Fitting a minibinder to a bacterial nuclear transport factor 2 family protein

A surface rich in alanine and proline offers small nonpolar side chains to grip, while the charged residues around it are costly to pull out of water without a partner. That is the problem at this largely helical site on a bacterial nuclear transport factor 2 family protein.

Target sequence: MIDQRRAEDYAREWVEAWNAHDLDRIMAHYDDDVVFTSPFVAEVTGGADGTIEGAASLRPYFTAALARSPDLHFADVSVLVGASSVCLLYRTVRGLRAAEVMVVDEGRVRRVYAHYAPAAGS

Starting binder, 70 residues: METMRELLIRLIKEEGLPNDDLLVNAIIFVLEGRGYDQNAAPTPEQREEVEKVGLPIIEDQKAFLERQKR

Here is the predicted structure of the unmutated complex.
């Protein structure tokens, strides 16, 4: 059972880590066996299904994201609480709206589904 | 003639890491954002930039993998 206040604390730390461009703080949120799915993964890895398996593989993907966007800053963060997951809603680089569903197990993220839409009013 | 991709693969191997297409592709993704072509042989100036971008990422990955073994 995920508590709303704990989910909000998680979201705040997650966003602060990204906005500090602190790769170690970012990676501390993820389980070693995390499975990460995003439409942007295929652009970076050339993979067909948009999925990265394992923190060791996820780290260079996040490194590339930070290096390509040195002004990366997530804004307007809010959180929705599921039975065993949280959904982070935020605005990412270039004004995209993002939704990341994160399945949490024992305080660490085990599965991610990232979603994006153009900024409102497109 | 050694391409930019081949150079990165060689640098990874020299650091003692296994061949890892995802790591190579991640570094290439950064370099291609700066206008580089992975299938072209880099000029001397481009080689310096490839190493300047690539080596810190490779070394960071090496350190991360070492920490995971503990």
């Amino acid at each position: 059972m995920i508590d709303q206040r704990r989910a909000e604390d998680y979201a705040r730390e997650w966003v602060e880590a990204w906005n500090a461009h602190d790769l170690d703080r970012i990676m501390a949120h993820y389980d070693d066996d995390v499975v990460f799915t995003s439409p942007f993964v295929a652009e970076v890895t050339g993979g067909a299904d948009g999925t990265i398996e394992g923190a060791a593989s996820l780290r260079p993907y996040f490194t590339a994201a930070l290096a390509r966007s040195p002004d990366l800053h997530f804004a307007d963060v809010s959180v929705l609480v599921g039975a065993s997951s949280v959904c982070l809603l935020y605005r990412t680089v270039r004004g995209l709206r993002a939704a990341e569903v994160m399945v949490v197990d024992e305080g660490r993220v085990r599965r991610v589904y990232a979603h994006y839409a153009p900024a409102a009013g497109s | 003639m050694e391409t930019m991709r081949e150079l990165l693969i060689r640098l990874i191997k020299e650091e003692g890491l296994p061949n890892d297409d995802l790591l190579v592709n991640a570094i290439i993704f950064v370099l291609e954002g700066r206008g580089y072509d992975q299938n072209a042989a880099p000029t001397p100036e481009q080689r310096e930039e490839v190493e300047k971008v690539g080596l810190p990422i490779i070394e960071d990955q090496k350190a991360f993998l070492e920490r995971q073994k503990r």

The binder meets the target with its second and third helices. Each round makes substitutions in the template, meaning the best design so far, and is judged against it. All structures and binding outcomes here are a computer model's predictions, with nothing measured.

Round 1. Leu23Phe + Ala26Ile enlarges two helix 2 residues that rest on target Pro60. Predicted binding is essentially unchanged, and the template stays. Both new side chains keep that contact and Ile26 reaches target Tyr61, but binder Leu22 loses target Ile52, Ser57 and Pro60. The gain and the losses may cancel.

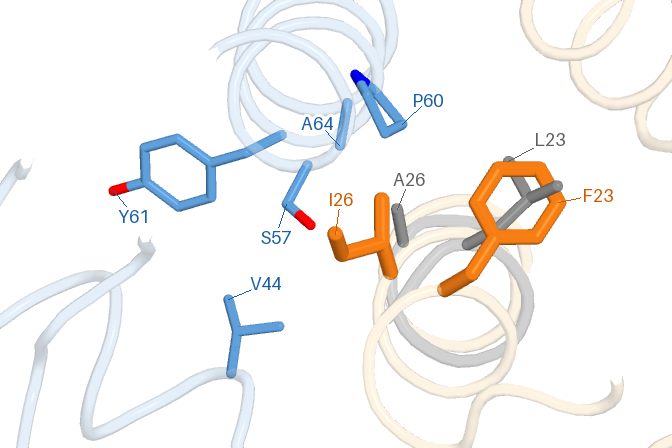
Leu23Phe + Ala26Ile near target Pro60 and Tyr61, with old side chains gray, new ones orange and target residues blue. Each close-up shows one of several predicted models, with close polar atoms joined by dashes; the text goes by what most predictions agree on, which may be fewer bonds.

Round 2. Asn25Val + Gln61Phe replaces two amides that hydrogen-bond to the target backbone: Asn25 in helix 2 to Thr45, and Gln61 in helix 3 to Ala56. The variant comes out far behind in the prediction and cannot be placed reliably. Neither new side chain can make those bonds, a plausible cause, though the individual effects cannot be separated.

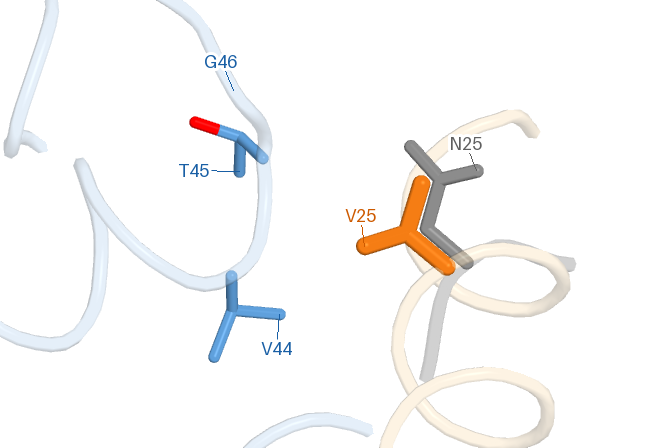
Asn25Val beside target Val44, Thr45 and Gly46.

Round 3. Val30Tyr + Gly33Asn alters helix 2 where Val30 lies against target Ala64 and Ala67, and Gly33 grazes target Arg68. The pair is computed to be strongly unfavorable. No dependable bound structure emerges, but tyrosine may be too large for such closely approaching helices.

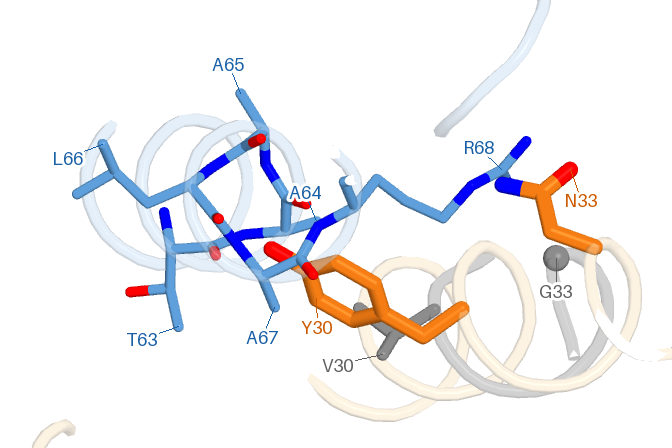
Val30Tyr + Gly33Asn, laid onto the earlier design's pose, near target Ala64, Ala67 and Arg68.

Round 4. In Leu22Thr + Phe29Pro, the original leucine touches target Thr45, Ile52, Ser57 and Pro60, and the phenylalanine meets target Val44 and Arg68. The result is a poorer predicted binder, with an uncertain placement. Both substitutions remove nonpolar surface and proline tends to disrupt helices, so either could be responsible.

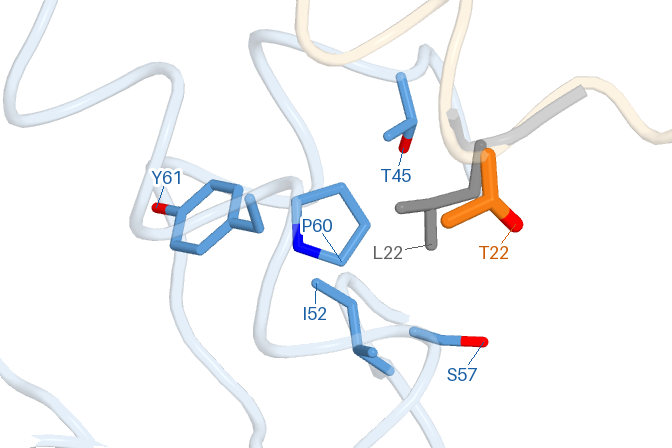
Leu22Thr among target Thr45, Ile52, Ser57 and Pro60.

Round 5. Phe64Met + Gln68Val changes helix 3, where Phe64 covers target Ala55, Ala56 and Arg59, and Gln68 hydrogen-bonds to target Asp32. This is expected to hurt. The model settles on no clear complex; losing the ring's broad face, the polar bond or both may explain the setback.

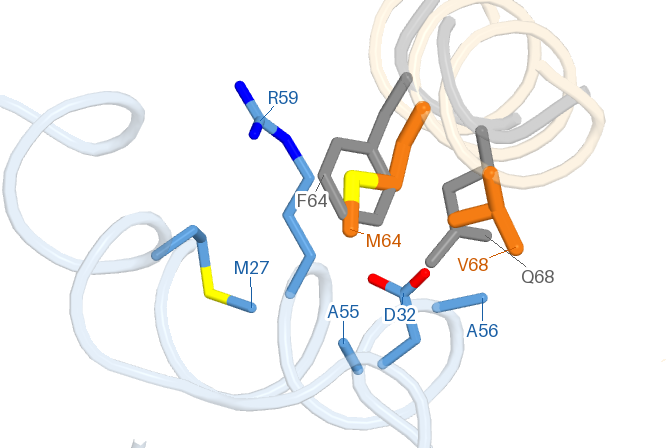
Phe64Met + Gln68Val near target Asp32, Ala55, Ala56 and Arg59.

Round 6. Val30Tyr now appears alone, replacing the valine against target Ala64 and Ala67. By the model, this design is much less likely to bind, and its position is again unresolved. Tyrosine is therefore damaging without Gly33Asn, probably because the facing alanines leave little room for a ring.

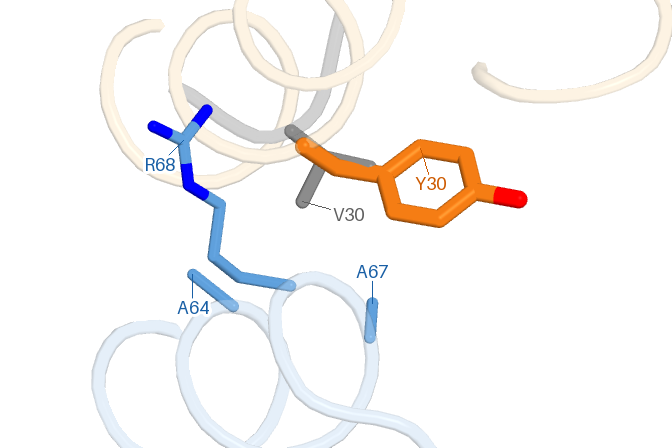
Val30Tyr opposite target Ala64, Ala67 and Arg68.

Round 7. Leu22Met exchanges the branched side chain on target Thr45, Ile52, Ser57 and Pro60 for a longer, unbranched one. It comes out far ahead in the prediction and becomes the template. Met22 gives up target Pro60 but adds Val44 and Tyr61. Binder Asn25 also gains target Val44 while losing its bond to the Thr45 backbone. Methionine's flexibility likely lets it fit this mostly nonpolar patch more closely.

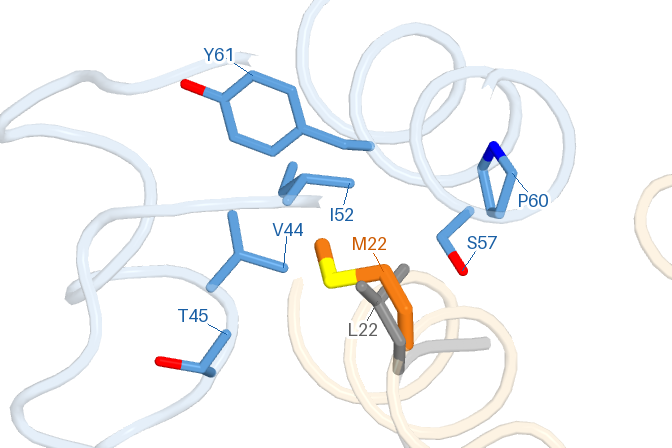
Leu22Met among target Val44, Thr45, Ile52, Ser57 and Tyr61.

Round 8. Phe29Trp + Phe64Tyr modifies two rings. In this template Phe29 contacts target Glu43, Val44 and Arg68, while Phe64 contacts target Ala55, Ala56 and Arg59. The pair is expected to help, and both are carried forward. Trp29 hydrogen-bonds to target Glu43, spreads onto Tyr61, Ala64 and Ala65, and keeps a backbone hydrogen bond with Arg68. Tyr64 loses target Ala55. Tryptophan's larger ring and NH donor make it the likelier contributor, though it is not tested alone.

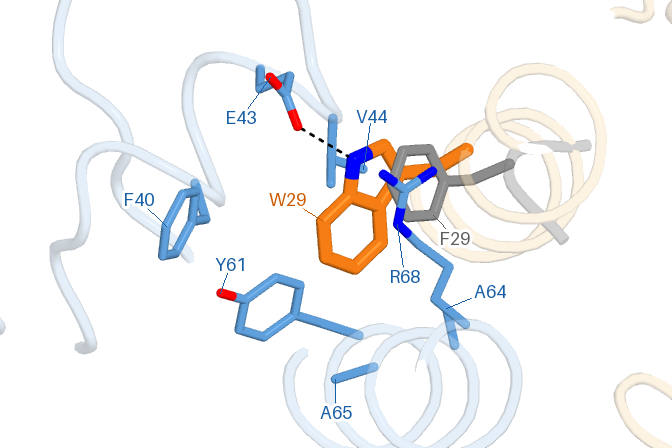
Phe29Trp with target Glu43, Val44, Tyr61, Ala65 and Arg68.

Round 9. Leu23Arg + Trp29Phe puts a charge where leucine meets target Pro60 and removes the indole spanning target Glu43, Tyr61 and their neighbors. The variant is a much poorer predicted binder. Arg23 only brushes target Ala56 and Pro60, and Phe29 lacks tryptophan's added contacts. Both losses may matter, and a new hydrogen bond from binder Asp20 to target Ser57 evidently fails to compensate.

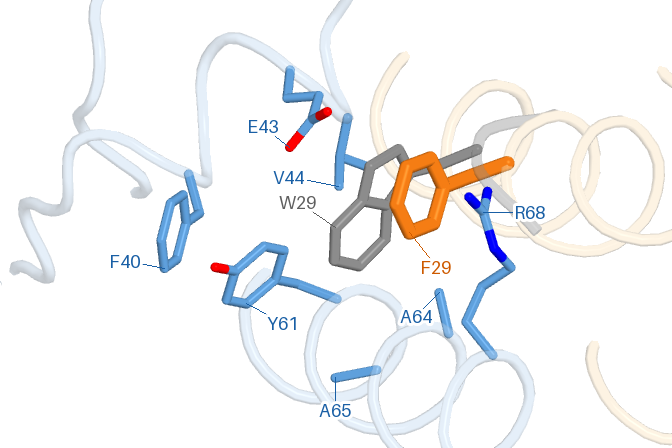
Trp29Phe with target Glu43, Val44, Tyr61 and Arg68.

Round 10. Asn25Asp + Gln68Thr replaces an amide resting on target Val44 and another that, in this comparison, just reaches target Asp32. The change is computed to be unfavorable. Asp25 stays on Val44, Thr68 has no lasting contact, and binder Trp29 loses its bond to target Glu43. A carboxylate may be poorly suited to a nonpolar spot near that glutamate, and threonine may be too short.

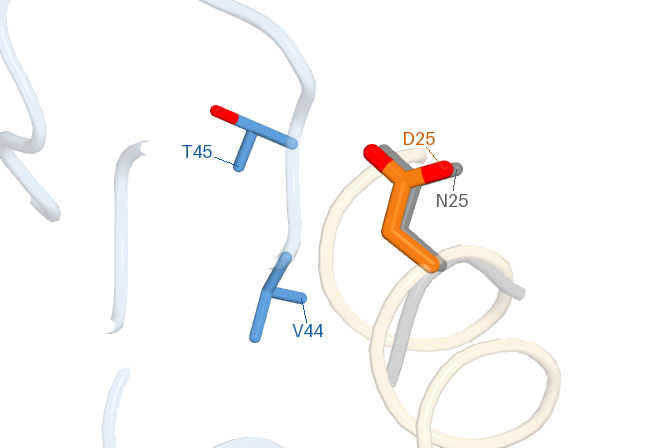
Asn25Asp beside target Val44 and Thr45.

Round 11. Leu31Met + Lys52Arg changes residues in helices 2 and 3 that have no consistent contact with the target. The design is a better predicted binder, so both substitutions join the template. Neither new residue engages the target steadily either, and the contacts do not explain the gain.

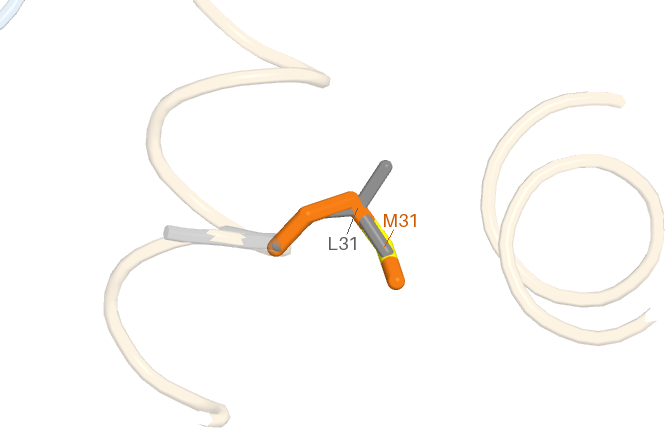
Leu31Met, with no target residue near enough to draw.

Round 12. Gln61Leu + Gln68Arg replaces two glutamines: Gln61 bonds to the target Ala56 backbone and leans on Pro60, and Gln68 bonds to target Asp32. This variant falls behind in the prediction. Leu61 keeps only the proline contact, Arg68 skims the target, and binder Trp29 loses its bond to target Glu43. Leucine's inability to hydrogen-bond is a reasonable suspect.

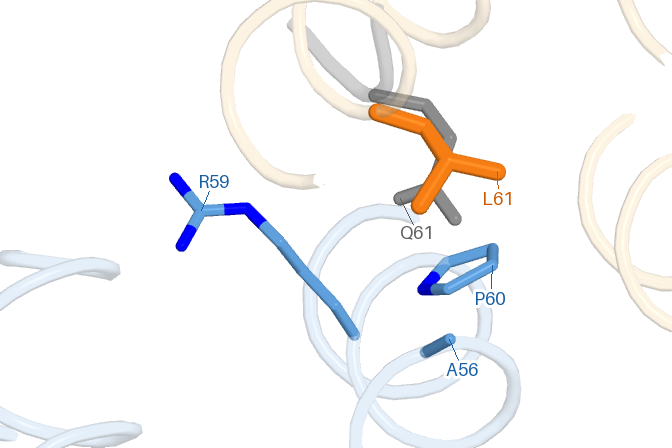
Gln61Leu near target Ala56, Arg59 and Pro60.

Round 13. Gly33Tyr + Gln61Gly adds a ring where glycine grazes target Arg68 and deletes the side chain holding target Ala56 and Pro60. Binding becomes far less likely, by the model. Tyr33 settles against Arg68, but binder Trp29 loses its backbone bond to that arginine, and Gly61 makes no regular contact. The new packing seems a poor trade, and glycine may also loosen helix 3.

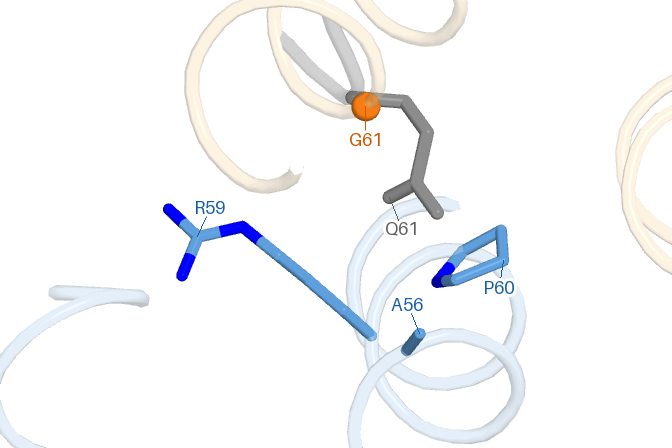
Gln61Gly near target Ala56, Arg59 and Pro60.

Round 14. Met4Val + Gln61Leu pairs a helix 1 substitution outside the interface with removal of the amide bonded to target Ala56. It is expected to hurt badly. Leu61 scarcely reaches target Pro60, and the binder shifts: its Arg34 meets target Ala67, Arg68 and Pro70, while its Met22 leaves target Ile52, Ser57 and Tyr61. This suggests that Gln61 helps hold the binder in register.

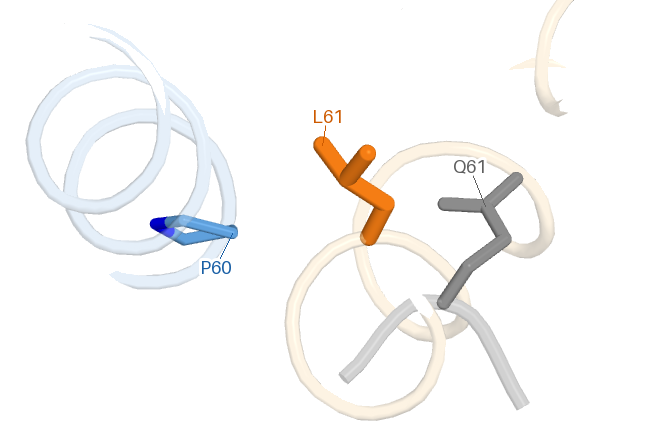
Gln61Leu near target Pro60, with the old binder laid onto the new pose.

Round 15. Lys13Ala + Gln61Leu changes another helix 1 residue with no steady target partner, along with the glutamine on target Ala56 and Pro60. The prediction puts it far behind. Leu61 hardly meets the proline, binder Met22 loses target Tyr61, and binder Tyr64 loses target Ala56. Gln61 is never replaced alone, but every variant lacking it fares worse, which points to its hydrogen bond.

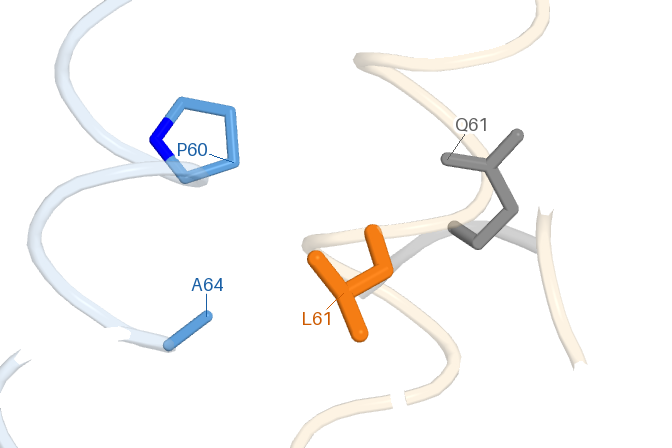
Gln61Leu near target Pro60 and Ala64, with the old binder laid onto the new pose.

Round 16. Pro18Thr alters a loop residue with no persistent target contact. The substitution is computed to be unfavorable. Thr18 also stays off the target, so the contacts offer no explanation; perhaps proline's rigidity helps shape the loop before helix 2.

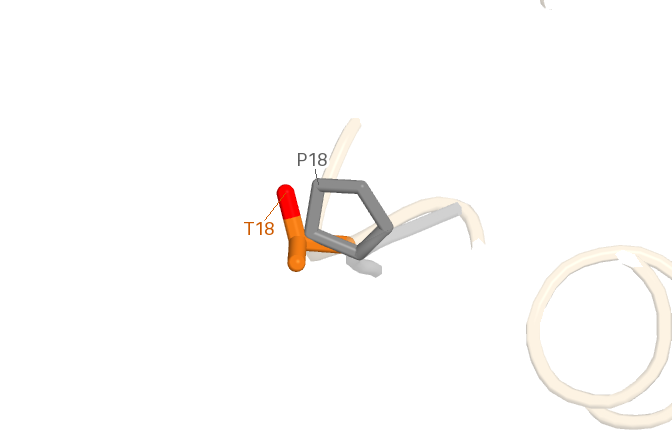
Pro18Thr, with no target residue close enough to show.

Round 17. Arg34Lys + Gln68Arg replaces an arginine with no stable target partner and the glutamine bonded to target Asp32. The prediction is about level, and the template is kept. Arg68 forms a salt bridge with Asp32, while binder Tyr64 loses target Ala56. One polar interaction probably stands in for another, since exposed salt bridges often add little.

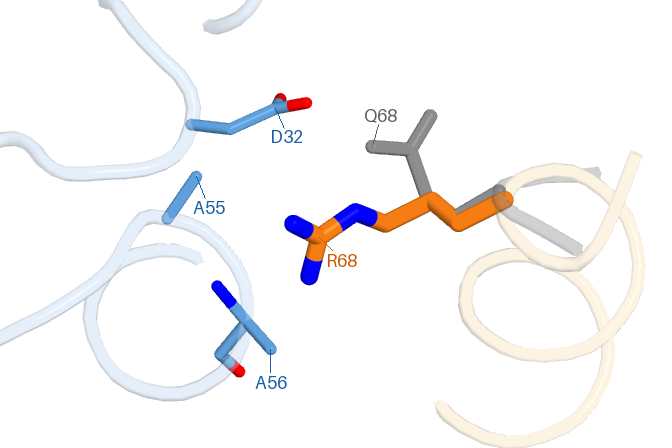
Gln68Arg near target Asp32, Ala55 and Ala56.

The best design is the template from round 11, carrying Leu22Met + Phe29Trp + Leu31Met + Lys52Arg + Phe64Tyr. It is a far better predicted binder than the start, and its interface is modelled with confidence.

Final sequence: METMRELLIRLIKEEGLPNDDMLVNAIIWVMEGRGYDQNAAPTPEQREEVERVGLPIIEDQKAYLERQKR

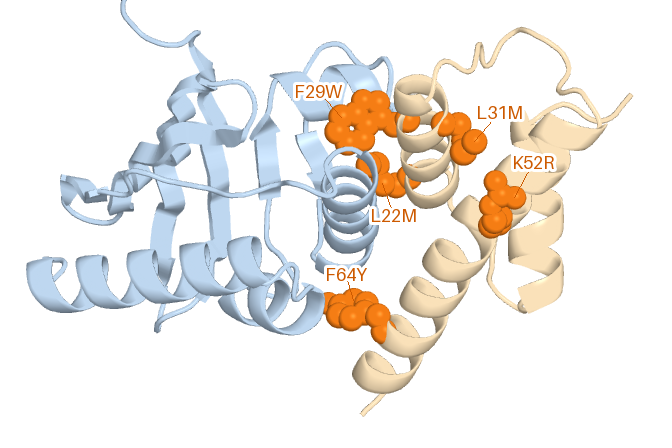
The final complex, with the target pale blue, the binder pale orange and side chains that differ from the start as orange spheres.

On binder helix 2, the predictions favor nonpolar side chains matched to the space available. The clearest gain is flexible Met22, against target Val44, Ile52, Ser57 and Tyr61. Position 29 appears to suit tryptophan, which covers the target from Val44 to Arg68 across the site and donates a hydrogen bond to Glu43. Compact Val30 is much preferred to tyrosine opposite target Ala64 and Ala67. Leu23 and Ala26 suffice over target Pro60, where enlarging both brings no benefit.

On helix 3, the predictions favor keeping Gln61, whose amide reaches the target Ala56 backbone. The best designs also have an aromatic ring at position 64 and a long polar side chain at 68 for target Asp32. Binder Asp60 and Arg67 form salt bridges with target Arg59 and Asp24, respectively, though their value is untested. Away from the interface, Pro18 and the Met31 and Arg52 pair are favored for unclear reasons.

The predictions argue most directly against tyrosine at binder position 30 and threonine at 18. On the weaker evidence of paired substitutions, they also discourage arginine at 23, aspartate or valine at 25, proline at 29, short side chains at 22 and 68, and, most consistently, giving up the amide at 61.